Q: What is the target, and what is the starting design?

A: The target is a bacterial CDGSH iron-sulfur domain-containing protein, possibly just one domain of it: MADPKIAEKRPAVMDLPAGTHAWCACGESKNQPFCDGAHKSTPFRPFIFTTDEPKKVALCQCKRTGGVPFCDGAHKEL

The starting binder is a 90-residue, three-helix minibinder: GKKKKLSKRLAKILYKILVKALKITYRKYAKIIRKQIRKSRKKNKKKLKRLLKQYYQLHYYYRQLYKTLYRLYKKGKYYDLIFIYIIYFQ

Predicted structure:
């Protein structure tokens, strides 16, 4: 299975609202860091997660993190 | 109330449909990756490392998705279950 596309070499820092979120795992979404359906032509599928309250997060956009979906610094090795 | 009971019942139906469909999808991709791992084991250490990472990520993703589906089902969040179905299968 090929590696996912590097969308950005830095995390997306944002205030994430409460709810169910779909993180792009393939790197092809035009709505990074979130899924827009572009994965359908790839073997990748979005990582689904929920938040109970708003919180500030750093979401991976290089698609190389070991702590999916959050940044762990892996982008610095690219 | 009556509306809350209906929401939980609908969520249970959606949950069962999703779990069944995801088992099929997981088995498909797990089989593909395991075959690639077996083919690579004797030839390419770097490729084997990459495939093993992908295999563990597949398992982790589906495990977390099953947990999320169960939580949403228990809370009667049928709209969120529909969202997941659309994202994964459409």
């Amino acid at each position: 299975m090929a590696d996912p596309k590097i969308a950005e070499k830095r995390p997306a820092v944002m205030d994430l609202p409460a709810g169910t979120h779909a993180w792009c795992a393939c790197g092809e979404s035009k709505n990074q860091p979130f899924c827009d359906g572009a994965h359908k032509s790839t073997p990748f599928r979005p990582f689904i997660f929920t938040t109970d309250e708003p919180k500030k997060v750093a979401l991976c956009q290089c698609k190389r993190t070991g702590g999916v979906p959050f940044c762990d610094g892996a982008h610095k090795e690219l | 109330g009556k509306k809350k009971k209906l929401s939980k019942r609908l969520a249970k139906i959606l949950y069962k449909i999703l779990v069944k469909a995801l088992k099929i999808t997981y088995r498909k991709y797990a089989k593909i990756i395991r075959k690639q791992i077996r083919k690579s084991r004797k030839k390419n250490k770097k490729k084997l490392k990459r495939l093993l990472k992908q295999y563990y990520q597949l398992h982790y993703y589906y495990r977390q998705l099953y947990k999320t589906l169960y939580r949403l089902y228990k809370k009667g969040k049928y709209y969120d279950l529909i969202f997941i179905y659309i994202i994964y299968f459409q």

All structures and outcomes here come from computational prediction, with no laboratory measurement.

Q: How does the binder sit?

A: Helix 1 meets target Met1, Pro43 and Arg45. Helix 2 also reaches Met1 and lies along the target strand carrying Phe47 and Ile48. Helix 3 covers target Thr20, Ala22, Cys35, Pro46 and Ile48. Each candidate edits the incumbent, the best binder so far.

Q: In helix 2, Leu51 grazes target Met1; in helix 3, Asp80 hydrogen-bonds to and packs against target Thr20. Would p.Leu51Arg/p.Asp80Gln be expected to mature affinity?

A: No, predicted affinity erodes, and the starting design stays. The candidate has no reliable pose, so its contacts cannot be read. Losing Asp80's short, charged hydrogen-bond acceptor may matter, but Arg51 could equally be responsible.

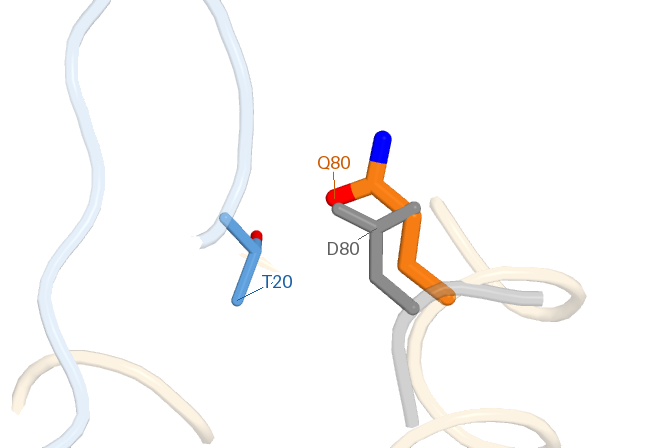
Close-up of p.Asp80Gln near target Thr20, laid onto the earlier pose, with the old side chain gray, the new one orange and target residues blue. Dashes in these pictures mark polar contacts in a single prediction; only those that persist from model to model count as bonds in the text.

Q: Phe83 in helix 3 rests on target Thr20 and Ala22. Characterise the predicted outcome of p.Phe83Leu.

A: Impaired binding, so the edit is dropped. The pose is again uncertain. Leucine is still hydrophobic, which suggests this patch needs the ring's broad, flat surface.

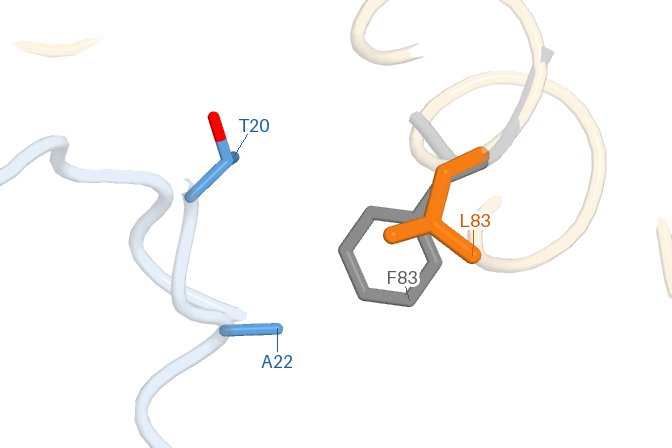
Close-up of p.Phe83Leu with target Thr20 and Ala22.

Q: Tyr29 in helix 1 packs against target Pro43 and hydrogen-bonds to target Arg45. Is p.Tyr29Arg predicted to strengthen or weaken binding?

A: Strengthen it, and this becomes the incumbent. Arg29 lies against target Arg45 despite their shared positive charge. Arginines can stack their flat ends, but these contacts do not clearly explain the gain.

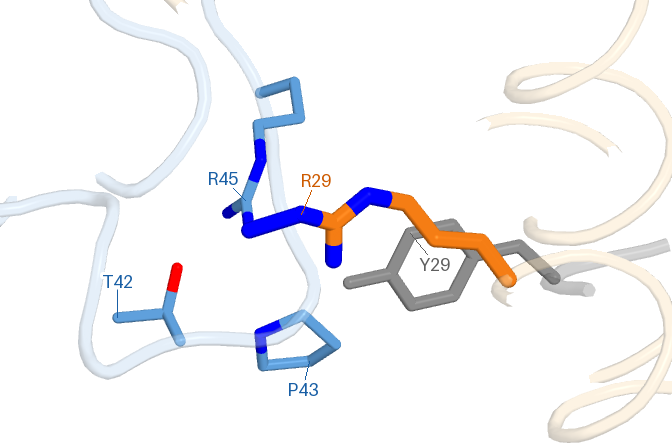
Close-up of p.Tyr29Arg with target Thr42, Pro43 and Arg45.

Q: With Arg29 against target Arg45 and Asp80 bonded to target Thr20, does p.Arg29Trp/p.Asp80Ser push predicted affinity up or down?

A: Down, by a large margin, and the incumbent stands. No dependable pose emerges. Tryptophan adds bulk, and serine lacks aspartate's reach and charge, but their effects cannot be separated.

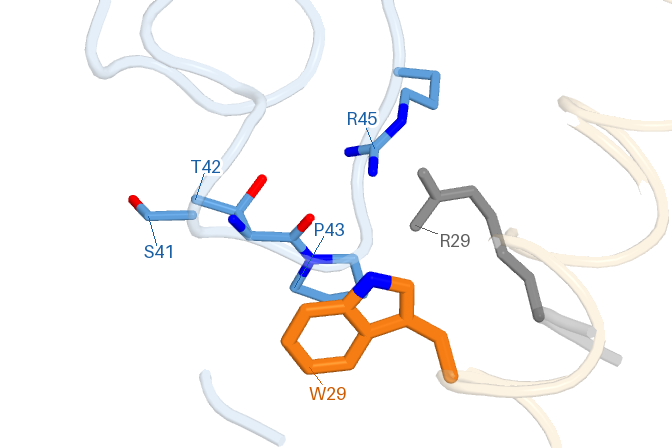
Close-up of p.Arg29Trp with target Ser41, Thr42, Pro43 and Arg45.

Q: Thr25 in helix 1 has no steady target contact, and Gln64 in helix 2 packs against target Phe47. Would p.Thr25Asp/p.Gln64His count as affinity-maturing?

A: Yes, predicted affinity improves, and both edits are carried forward. Asp25 forms a salt bridge with target Arg45, perhaps offsetting the nearby positive charge of binder Arg29. His64 keeps the Phe47 contact and adds a hydrogen bond to target Ile48's backbone. Either or both could supply the gain.

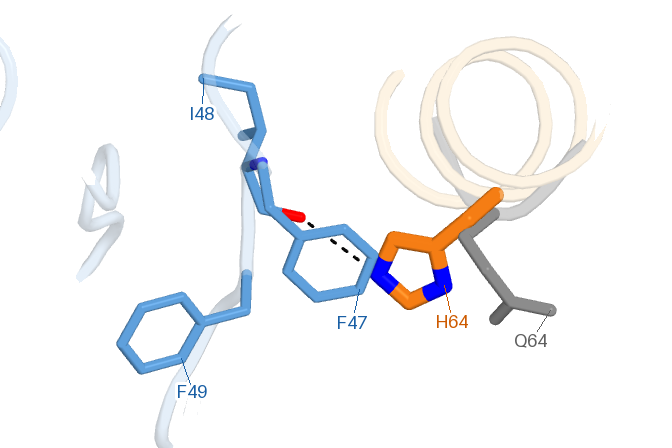
Close-up of p.Gln64His with target Phe47, Ile48 and Phe49.

Q: Asp25 now pairs with target Arg45, and Arg29 packs against it. How would you characterise p.Asp25Gly/p.Arg29Lys?

A: Predicted binding is impaired, so neither is kept. Gly25 loses the salt bridge, while Lys29 keeps the like charge without the packing. Contacts with target Met1, Asp3 and Pro46 also disappear elsewhere. Uncompensated repulsion is a plausible cause, and glycine may also loosen the helix.

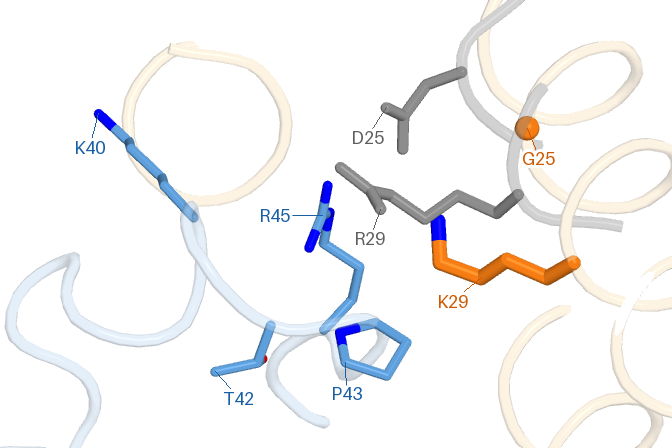
Close-up of p.Asp25Gly/p.Arg29Lys with target Lys40, Thr42, Pro43 and Arg45.

Q: Gln36 in helix 1 hydrogen-bonds to the backbone of target Met1. Is p.Gln36Leu predicted to strengthen or weaken binding?

A: Neither, and the incumbent remains. Leu36 only brushes Met1. Binder Gln54 gains a bond to Met1's backbone and binder Arg29 one to target Pro43's, which may compensate.

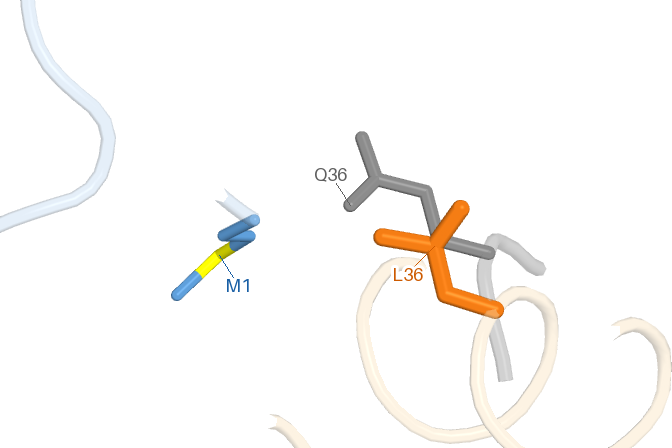
Close-up of p.Gln36Leu with target Met1.

Q: Ile86 in helix 3 makes glancing contact with target Lys40. In your view, does p.Ile86Met move affinity up or down?

A: Neither direction, the prediction suggests, so Ile86 stays. Met86 is just as marginal, probably too peripheral to matter.

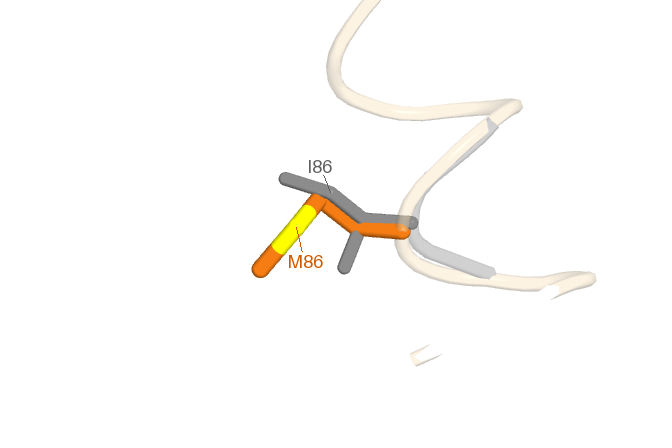
Close-up of p.Ile86Met, with no target residue near enough to draw.

Q: Gln36 still has its bond to target Met1. Would p.Gln36Pro mature affinity?

A: No, predicted affinity stays flat, and the edit is set aside. Pro36 hardly reaches Met1. Since both leucine and proline are tolerated, that hydrogen bond seems dispensable.

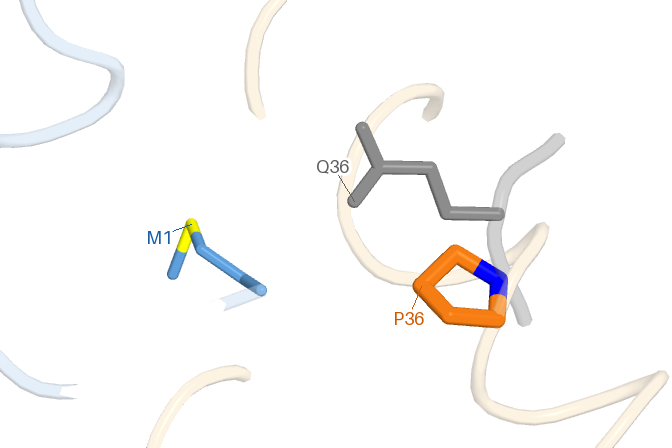
Close-up of p.Gln36Pro with target Met1.

Q: Arg29 lies against target Arg45. Ile87 in helix 3 packs against target Ala22, Cys35 and Pro46, and its backbone bonds to target His39. Characterise p.Arg29Trp/p.Ile87Leu.

A: Impaired binding is predicted, and the incumbent holds. Trp29 spreads over target Thr42, Pro43 and Arg45, but Leu87 retains only Cys35. Isoleucine's branching may fit this spot better, although both candidates containing Trp29 fare worse, so blame remains uncertain.

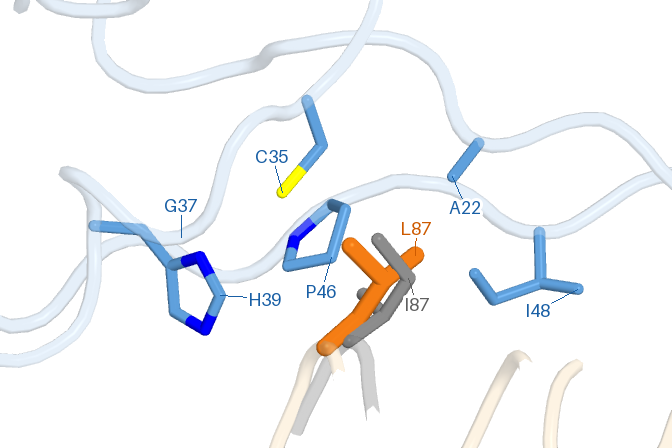
Close-up of p.Ile87Leu with target Ala22, Cys35, His39 and Pro46.

Q: In helix 2, Tyr61 packs against target Ala25, Arg45, Pro46, Phe47 and Val68, and Leu65 against target Ile48. Is p.Tyr61Asn/p.Leu65Thr predicted to strengthen or weaken binding?

A: Strengthen it, giving a new incumbent. Asn61 hydrogen-bonds to the backbone of target Arg45 and Pro46, while Thr65 has no lasting contact. Elsewhere, binder Arg29 bonds to target Pro43's backbone, and binder Ile87 and Tyr88 rearrange their contacts. A small amide may suit this exposed backbone better than a bulky ring, though neither edit is tested alone.

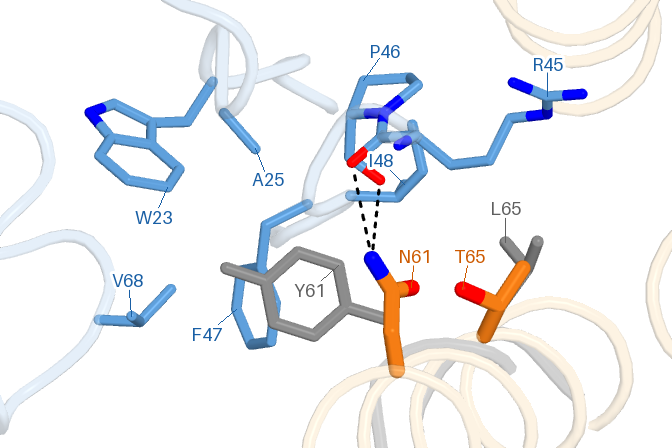
Close-up of p.Tyr61Asn/p.Leu65Thr with target Arg45, Pro46, Phe47 and Ile48.

Q: Arg50 in helix 2 hydrogen-bonds to target Met1's backbone. Does p.Arg50Lys send affinity up or down?

A: Neither, as modelled, so Arg50 remains. Lys50 forms a salt bridge with target Asp3 instead, apparently an even trade.

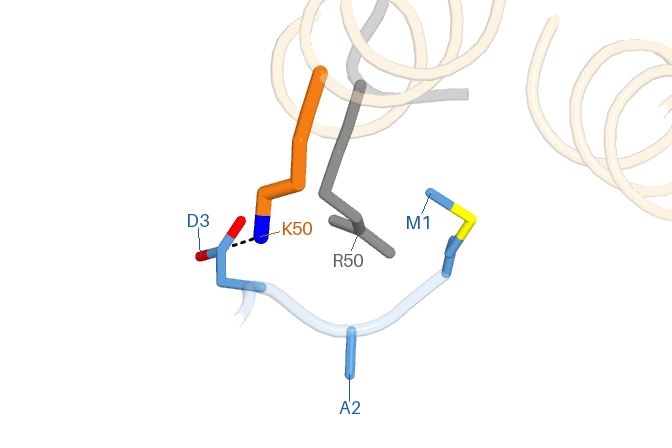
Close-up of p.Arg50Lys with target Met1, Ala2 and Asp3.

Q: Ile82 in helix 3 has no steady target contact. Would p.Ile82Met be an affinity-maturing edit?

A: No, computed affinity is level, and Ile82 stays. Methionine finds no partner either, which likely explains the indifference.

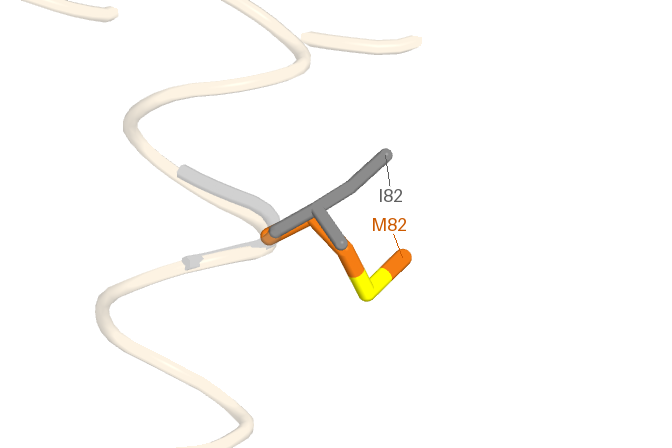
Close-up of p.Ile82Met, with no target residue near enough to draw.

Q: Arg29 bonds to target Pro43's backbone and packs against Arg45; His64 packs against target Phe47 and bonds to Ile48's backbone. What is the predicted outcome of p.Arg29Tyr/p.His64Met?

A: Impaired binding, and both are discarded. Tyr29 rests on Pro43 and Met64 on Phe47, but both backbone hydrogen bonds vanish. Packing alone seems a poor substitute. The result agrees with the earlier preference for Arg29, so His64's share is unknown.

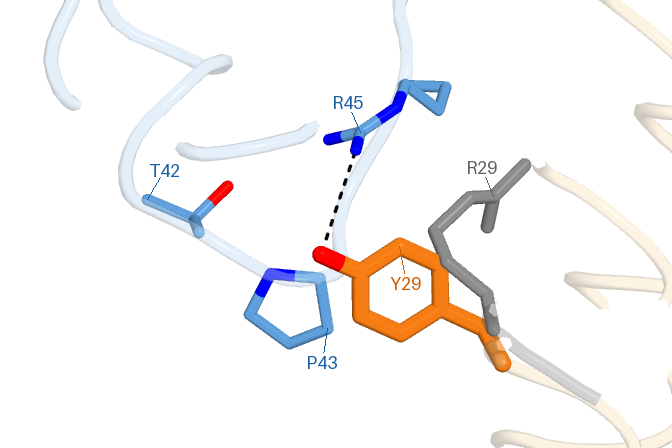
Close-up of p.Arg29Tyr with target Thr42, Pro43 and Arg45.

Q: Asp80 bonds to and packs against target Thr20, and Phe83 covers target Thr20, His21 and Ala22. Should p.Asp80Glu/p.Phe83Ala strengthen or weaken binding?

A: It is predicted to weaken it, leaving the incumbent in place. Glu80 keeps the hydrogen bond without the packing, and Ala83 loses steady contact. The missing ring is a likely cause, given the leucine result, though Glu80 may contribute.

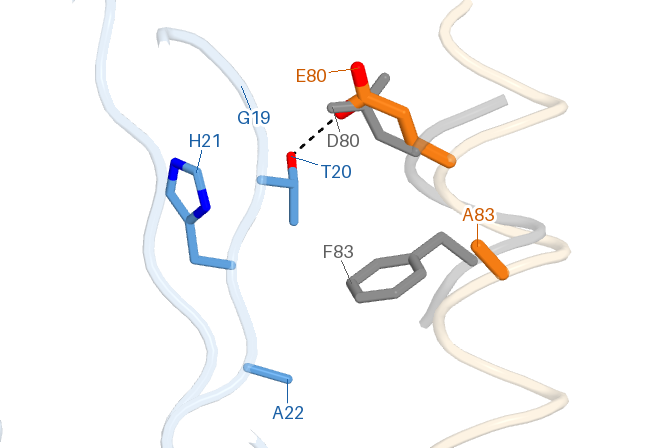
Close-up of p.Asp80Glu/p.Phe83Ala with target Gly19, Thr20, His21 and Ala22.

Q: Tyr70 in helix 2 makes no lasting target contact. Would you expect p.Tyr70Arg to push affinity up or down?

A: Neither way in the prediction, so Tyr70 is retained. Arg70 also misses the target, leaving its charge no evident partner there.

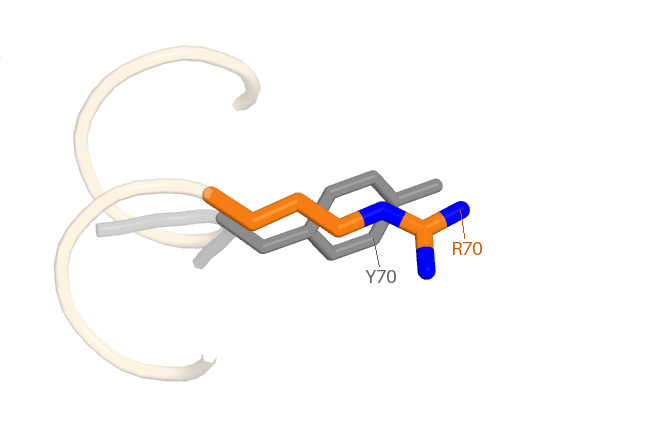
Close-up of p.Tyr70Arg, with no target residue near enough to draw.

Q: Neither Ala21 in helix 1 nor Lys49 in helix 2 steadily touches the target. Would p.Ala21Leu/p.Lys49Arg mature affinity?

A: No, predicted affinity stays flat, and neither is adopted. Both new side chains remain off the interface, presumably why little changes.

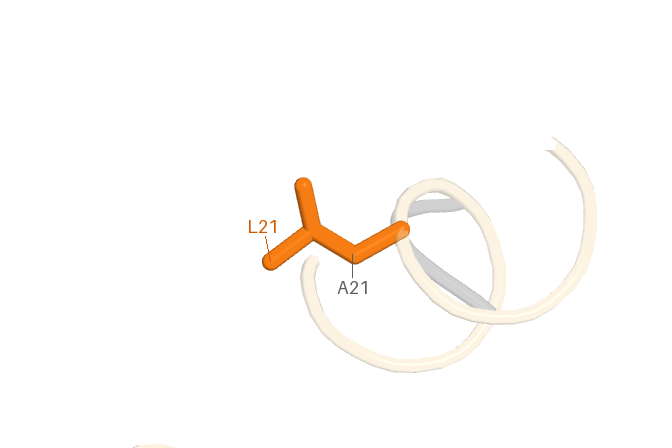
Close-up of p.Ala21Leu, with no target residue near enough to draw.

Q: Which design is best overall?

A: The one carrying p.Thr25Asp/p.Tyr29Arg/p.Tyr61Asn/p.Gln64His/p.Leu65Thr. Its predicted binding is far better than the start's, and its modelled interface is confident.

Its sequence is: GKKKKLSKRLAKILYKILVKALKIDYRKRAKIIRKQIRKSRKKNKKKLKRLLKQYYQLHYNYRHTYKTLYRLYKKGKYYDLIFIYIIYFQ

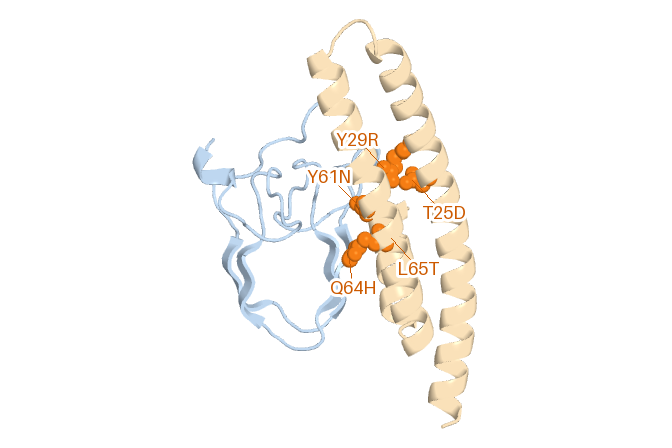
The whole final complex, with the target pale blue, the binder pale orange and side chains that differ from the start as orange spheres.

Q: What does this target want from a binder?

A: The predictions favor polar side chains along the target's Pro43 to Ile48 stretch. Binder Asp25 supplies an acid for target Arg45, Arg29 packs beside that arginine, and Arg29, Asn61 and His64 hydrogen-bond to the target backbone. Of these, only Arg29 is supported by a single edit.

On helix 3, they favor aromatic Phe83 over target Thr20 to Ala22 and, less certainly, short, acidic Asp80 and branched Ile87. Binder Tyr60, Ile84 and Tyr88 add packing around target Pro46 to Ile48, and Ile33 and Gln54 meet target Met1, though none of these is varied.

The predictions argue against shrinking Phe83, and against aromatics at binder position 29 or lysine there without the neighboring acid. The substitutions tried at binder positions 21, 36, 49, 50, 70, 82 and 86 make little predicted difference.